# A helical minibinder for a Nocardiaceae DUF3237 protein

An arginine stood out on one strand of the target, a DUF3237 domain-containing protein from Nocardiaceae. It offered hydrogen bonds beside a patch of small and nonpolar residues, where a 68-residue minibinder was placed. All structures and binding outcomes here were predicted, and none was measured.

Target sequence: MTAPNTPTLEPILRLGLTLGPAIEIGSVPEGDRVVATVLGGAAPGPDIEGTLAARSTVVSVTRPDGCTEFSSDLVLELATGGYLSLDYRGVQFGPAEVIDALNDPGREVDPATYYFRGTLRVSTAVPKFTYLNRALVVTSGSRSAEAVVLDAFLVT

Starting binder: SDEEVDALKAALLKQFAGDPEATHTYFMLSGRVLYTRHTGDKEKYDEALKRLIDWAAKEIKRQEEERQ

This is the structural model for those sequences.
Amino acid sequence: MTAPNTPTLEPILRLGLTLGPAIEIGSVPEGDRVVATVLGGAAPGPDIEGTLAARSTVVSVTRPDGCTEFSSDLVLELATGGYLSLDYRGVQFGPAEVIDALNDPGREVDPATYYFRGTLRVSTAVPKFTYLNRALVVTSGSRSAEAVVLDAFLVT
Amino acid sequence: SDEEVDALKAALLKQFAGDPEATHTYFMLSGRVLYTRHTGDKEKYDEALKRLIDWAAKEIKRQEEERQ
Repeated sequence: MTAPNTPTLEPILRLGLTLGPAIEIGSVPEGDRVVATVLGGAAPGPDIEGTLAARSTVVSVTRPDGCTEFSSDLVLELATGGYLSLDYRGVQFGPAEVIDALNDPGREVDPATYYFRGTLRVSTAVPKFTYLNRALVVTSGSRSAEAVVLDAFLVT
Repeated sequence: SDEEVDALKAALLKQFAGDPEATHTYFMLSGRVLYTRHTGDKEKYDEALKRLIDWAAKEIKRQEEERQ
């Protein structure tokens, strides 16, 4: 048998977001739906530095098995000019008491106690970053009720 | 003012860029400031802002001591 062609990860971006209060839509066919506005965000750099440029929401759907799926379409305005379009999709799972704590405003929760991973689809016309149009990017993250920190990695 | 706070937050992020632990803490504390500004809870906003400023002052001093 041939050994697996194991991918590696290259860090490319950290993104910090602030979320507003949850708007509970309720139980819909896909699960329990919640929407929050993105109040602001930034990427500190050094390579990809910028601020969020457009109004955005984060939509979450919690399935009966306790798994929550997140989605958000974000625009990052680069400090050096131009934009990255970011299509975020995430997955969260953990013990019910941990998830309750994550959703309790002002509480801090150890990221090692829950699963919070995702993908980031990057689209851009900025020449330095057009290679991201052809790439897969995964995220590792931590969050609270009002803040999300995502570390994005290029899959190489 | 809100403008002064926003300018301070931008300067702090630039100060801490390149330090993963510092930027993580910055985002958590800074997020609380923006959240409480949005909800209009002045007591919690003042508390959040003081916590950010106090933490940032200690962190800047720690970083300066490491350079020496």

The binder met the target mainly through helix 2. Binder P20 and T23 hydrogen-bonded to that arginine, target R14, while binder F27 lay beside it. Further along, the helix ran past target P21 and E146. Helix 1 leaned on target P44, and helix 3 reached target E108.

Each mutant was made from the best design so far, the current lead, and compared with it. All swaps were in the binder.

## Along the length of helix 2

The first mutant carried T36F, replacing a helix 2 threonine that had no lasting contact with the target. It ranked better and became the current lead. The new ring only grazed target E146, but binder T39 now rested against target P21. The gain may have been indirect, perhaps because trading a β-branched residue for phenylalanine steadied this end of the helix.

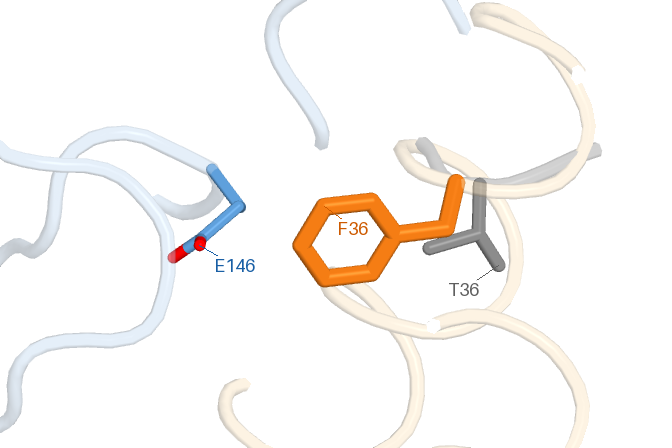
T36F near target E146, with the old side chain in gray, the new one in orange and target residues in blue. The close-ups each come from a single predicted structure, whose polar contacts are dashed; the text counts only contacts that most of the models share.

Next came A17P with P20F. Binder A17, in helix 1, had touched target P44, and binder P20, early in helix 2, had bonded to target R14 through its backbone. The pair was computed to be unfavorable and was dropped. F20 kept the bond and added contact with the arginine, and binder R32 gained a salt bridge to target E108, but P17 lost hold of P44. Proline may have distorted helix 1, though neither swap was tested alone.

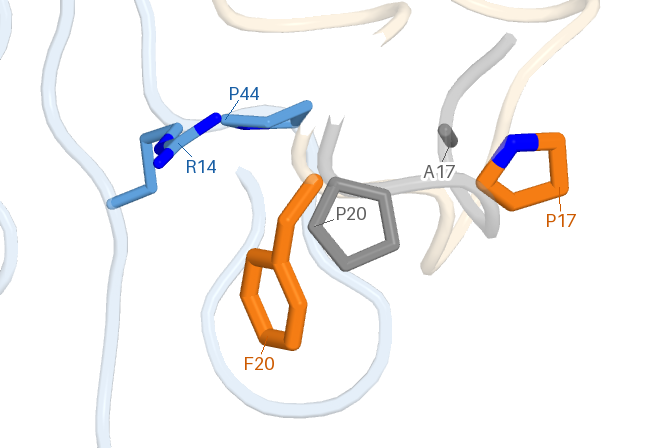
P20F and A17P, with target R14 and P44.

M28F and Y35H were made together in helix 2, where the methionine had touched target R143 and the tyrosine had covered target G20, P21, P105 and E146. This mutant ranked better, and both swaps were carried forward. F28 spread across target S142, R143, S144, A147 and V149. H35 gave up P105 but hydrogen-bonded to the backbone of target L19, while binder R32 left target G106. Broader burial and the new bond were both plausible gains, and their shares could not be separated.

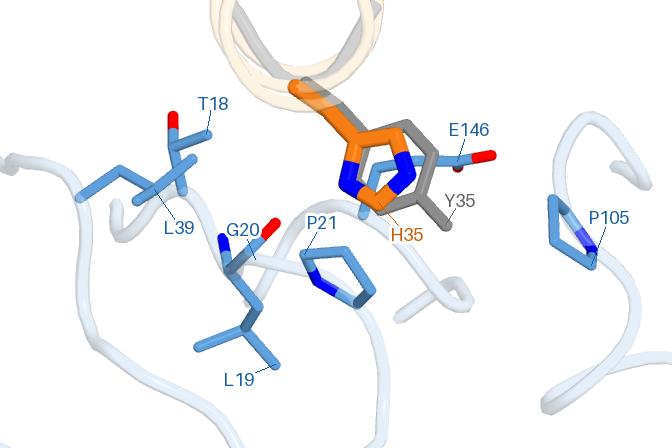
Y35H among target residues including L19, G20, P21, P105 and E146.

## The patches around target P44 and L39

F27A was paired with R51E. Binder F27 had sat against target R14, G16, A42, P44 and V149, and R51, in helix 3, had formed a salt bridge with target E108. The mutant ranked far worse, with no reliable placement on the target, so its contacts could not be read. Alanine presumably left a gap in the middle of the interface, and the glutamate might also have repelled E108.

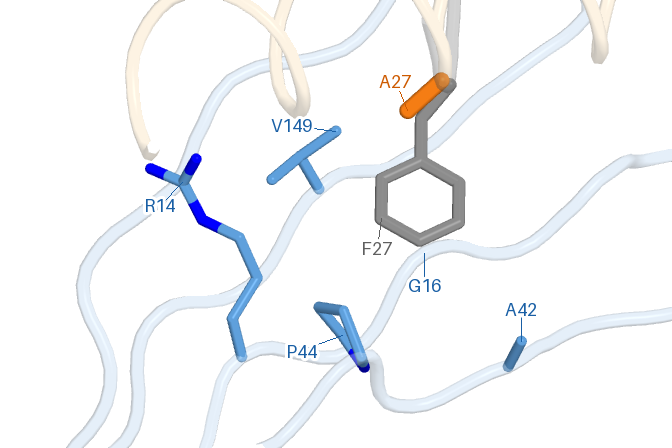
F27A, laid onto the earlier design's pose, with target R14, G16, A42, P44 and V149.

A17G removed the methyl group that helix 1 rested on target P44. The computed effect was strongly unfavorable. Glycine just brushed target P44 and G45, and binder T23 lost its hydrogen bond to target R14, although binder R32 picked up target G106. Glycine, like proline, is a poor helix former, so alanine probably supplied both a snug contact and a stable backbone.

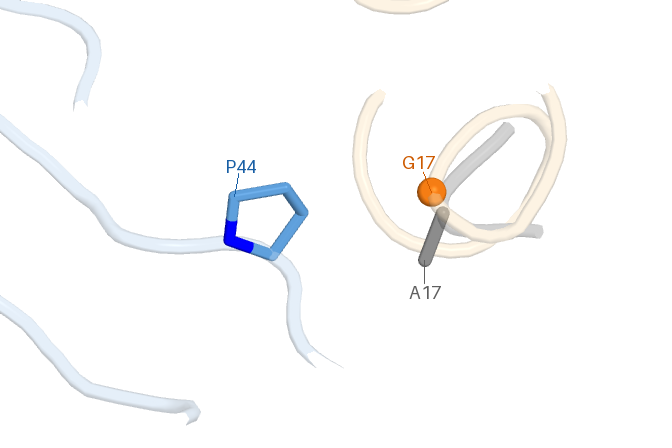
A17G beside target P44.

Another mutant combined L34A and R51Q. The leucine, in helix 2, had reached target T18 and L39, and the arginine had paired with target E108. It ranked worse than the current lead. A34 reached only T18, Q51 found no steady partner, and the salt bridge from binder R32 to target E146 disappeared. Thinner nonpolar packing or the lost charge pairs could have been responsible.

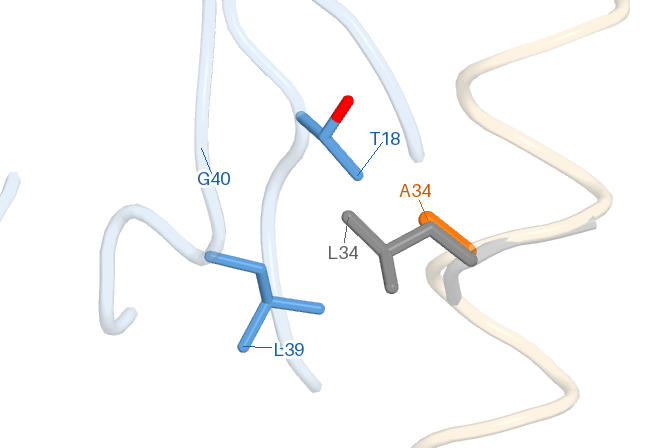
L34A with target T18, L39 and G40.

L13A shortened a helix 1 leucine that had lain against target P44, and the accompanying R51N replaced the partner of target E108. Together they were computed to be highly unfavorable, and the binder could not be placed with confidence. The leucine may have supported the P44 contact or the helical bundle itself, but its role was not isolated.

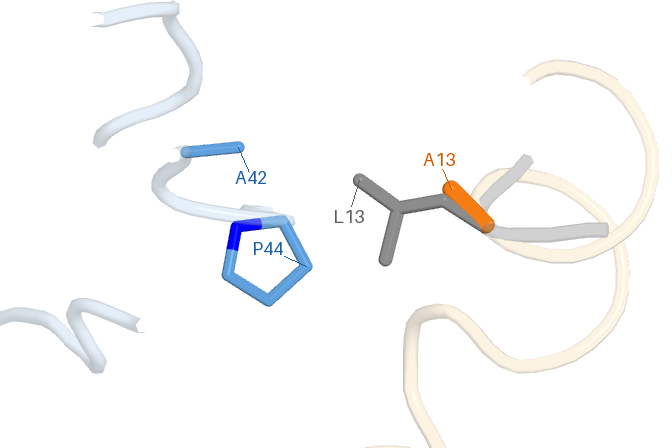
L13A near target A42 and P44.

## The face over target V149

H24Y and F28Q changed neighboring turns of helix 2. The histidine had hydrogen-bonded to target S142 and touched V149, while the phenylalanine had covered target S142 to S144, A147 and V149. The ranking fell sharply. Y24 kept both of the histidine's partners, whereas Q28 made only a hydrogen bond to S144. Losing the broad aromatic cover seemed the likelier cause, although the larger residue at 24 could have contributed.

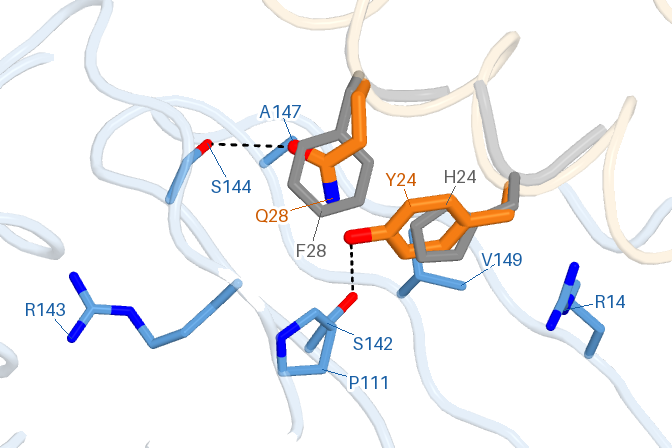
F28Q and H24Y, with target residues including S142, R143, S144, A147 and V149.

F27V with R51H again replaced the ring between target R14, P44 and V149 and the arginine facing target E108. This combination ranked far worse. Valine reached only target G16 and V149, H51 made no lasting contact, and binder T23 lost its bond to R14. A short, branched side chain probably could not span the patch, with the caveat that position 51 had changed too.

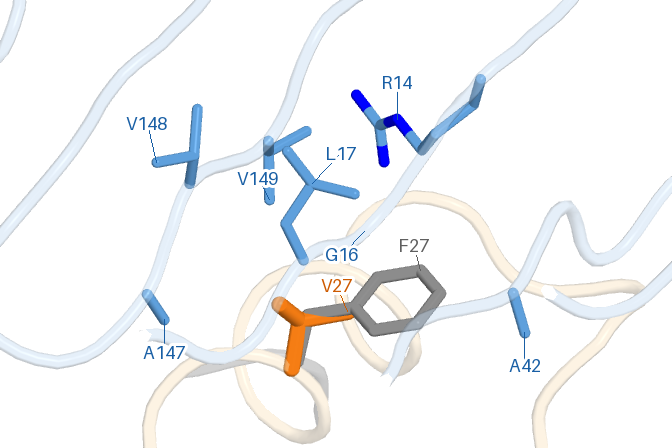
F27V with target residues including R14, G16, A42 and V149.

F27M, made alone, put a flexible chain in place of the ring that touched target R14, G16, A42, P44 and V149. It was computed to be very unfavorable. Methionine retained all of those neighbors except A42. The size of the penalty suggested that shape mattered: with no side chain on target G16, a flat, rigid ring could lie close against the strand.

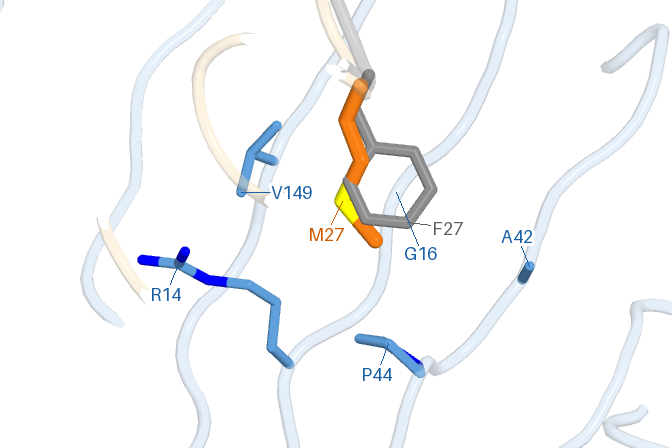
F27M with target R14, G16, A42, P44 and V149.

## The end of helix 2, by target P21 and E146

T39D replaced the binder threonine that rested on target P21. The mutant ranked well below the current lead. Aspartate scarcely met the proline, and binder H38 lost its contact there as well. A carboxylate, costly to strip of water, was probably a poor match for the nonpolar ring.

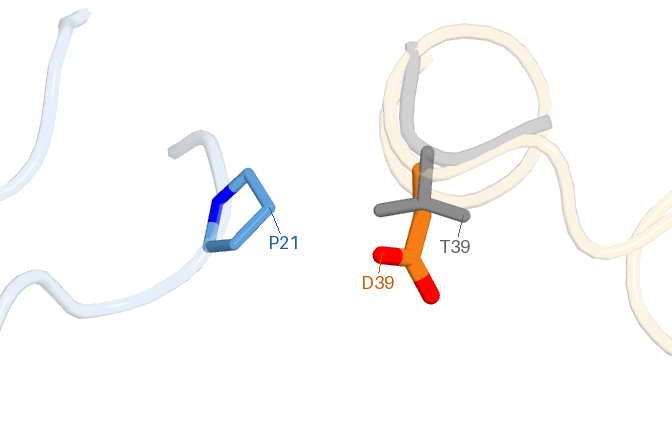
T39D beside target P21.

Binder R32 had lain along target E146 and formed a salt bridge with it before the swap R32N. That change ranked far worse. Asparagine made only glancing contact with the glutamate, presumably because it had neither the reach nor the positive charge of arginine.

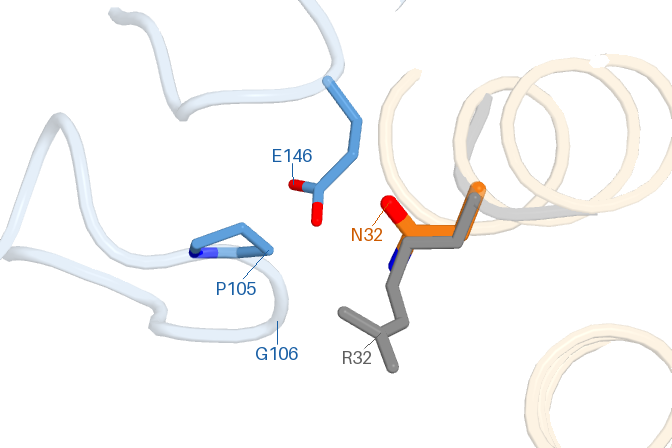
R32N with target P105, G106 and E146.

## Helix 1 and the binding face of helix 2

K14R was combined with H24L. Binder K14, in helix 1, had formed a salt bridge with target E49, and H24 had bonded to target S142 and touched V149. The computed result was unfavorable. The binder's new arginine held no steady contact, and L24 kept V149 but could not hydrogen-bond to the serine. Either lost polar interaction might have explained the drop.

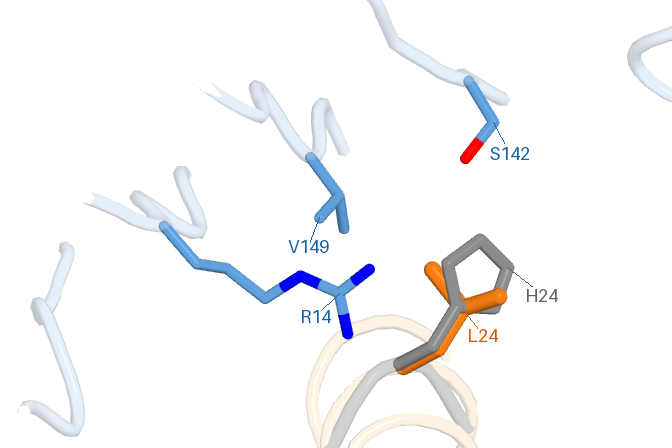
H24L with target R14, S142 and V149.

K9L changed a helix 1 lysine that had no persistent contact with the target. It ranked better and took over as the current lead. The leucine also stayed off the target, and binder L34 lost its contact with target L39, so the contacts did not explain the gain. An effect on the binder's own fold was possible.

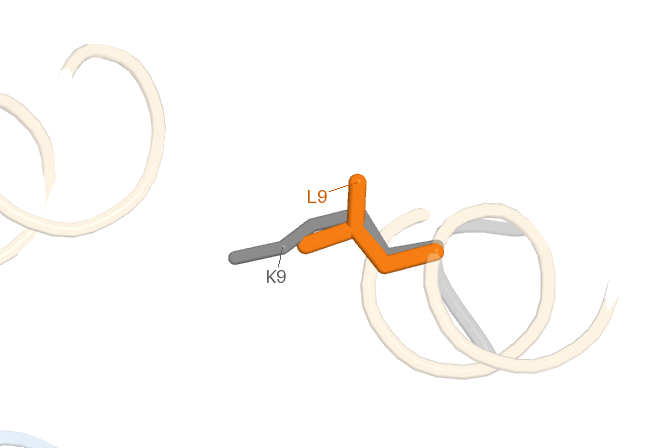
K9L, with no target residue close enough to be drawn.

P20S and R51F replaced the binder proline whose backbone bonded to target R14 and the arginine paired with target E108. The ranking was essentially unchanged, and the current lead stayed. S20 preserved the backbone bond, while F51 had no lasting partner. Unless the swaps offset each other, the E108 salt bridge contributed little, which pointed toward the accompanying swaps in the earlier position 51 mutants.

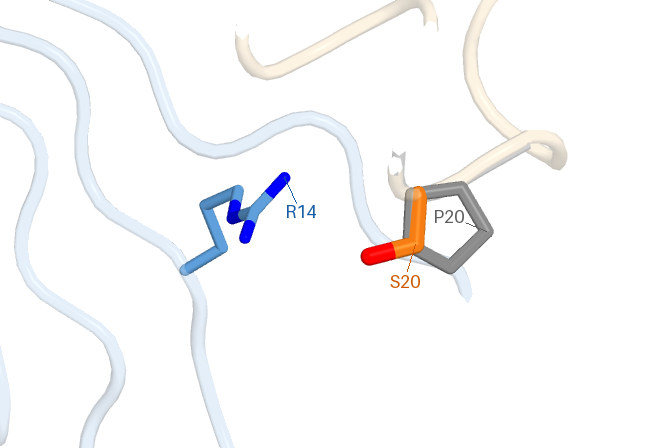
P20S beside target R14.

F27L exchanged the ring lying over target R14, G16, A42, P44 and V149 for a branched aliphatic group. It ranked far worse. Leucine missed A42 and P44, binder T23 lost its bond to R14, and binder H38 left target P21, although binder F36 settled against target E146. As with the other replacements at 27, nonpolar character apparently could not make up for the ring's size and shape.

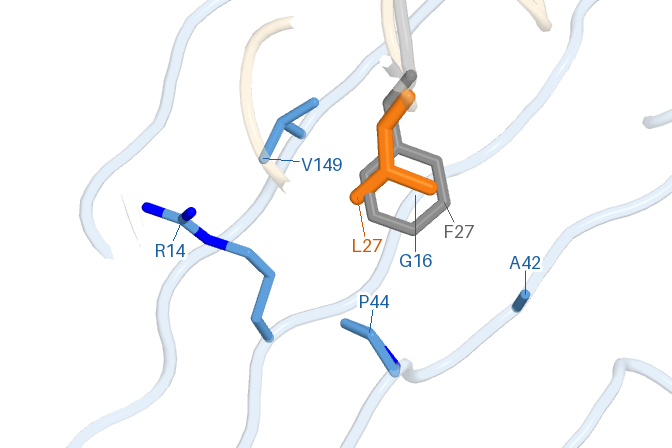
F27L with target R14, G16, A42, P44 and V149.

H35L replaced the histidine that bonded to the backbone of target L19 and touched target G20, P21 and E146. The swap was computed to be unfavorable. Leucine kept the packing but lost the hydrogen bond, which the earlier tyrosine had also lacked. That bond was therefore the likely advantage of histidine.

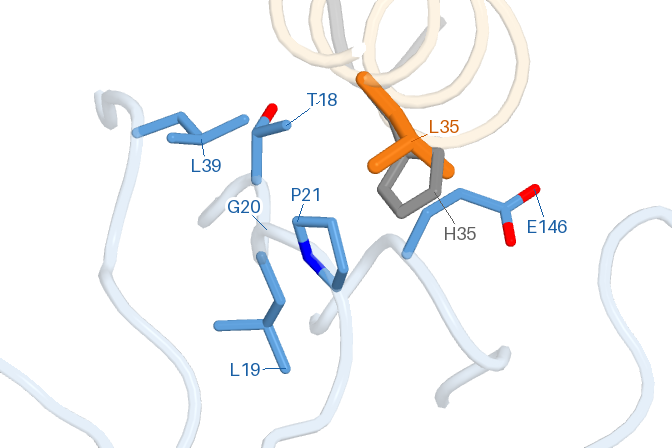
H35L with target residues including L19, G20, P21 and E146.

## The whole interface

The best design overall carried K9L, M28F, Y35H and T36F. It ranked far better than the start, and its interface was predicted with confidence.

Final binder: SDEEVDALLAALLKQFAGDPEATHTYFFLSGRVLHFRHTGDKEKYDEALKRLIDWAAKEIKRQEEERQ

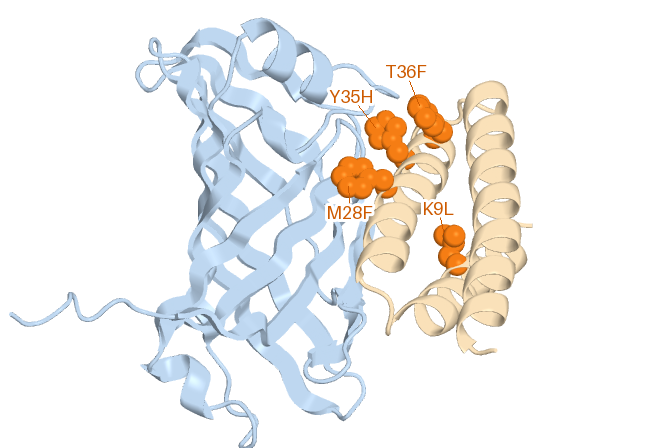
The final complex, with the target in pale blue, the binder in pale orange and side chains that differ from the start as orange spheres.

The predictions favored a binder with phenylalanine at 27, lying over target G16 between R14, A42, P44 and V149. A second ring at 28, covering target S142 to S144 and A147, was also favored, though tested only in paired swaps. Around these rings, the preferred side chains were histidine at 35 for the backbone of target L19, arginine at 32 for target E146, alanine at 17 against target P44, and threonine at 39 against target P21.

The evidence for keeping binder L13, H24 and L34 was weaker, since each changed only alongside another residue. Binder T23 bonded to target R14 in the best design but was never swapped. Leucine at 9 and phenylalanine at 36 helped with little or no direct contact, and positions 20 and 51 appeared tolerant. The predictions argued against aliphatic replacements at 27, glycine and probably proline at 17, a negative charge at 39, a short neutral residue at 32, and giving up the hydrogen bond at 35.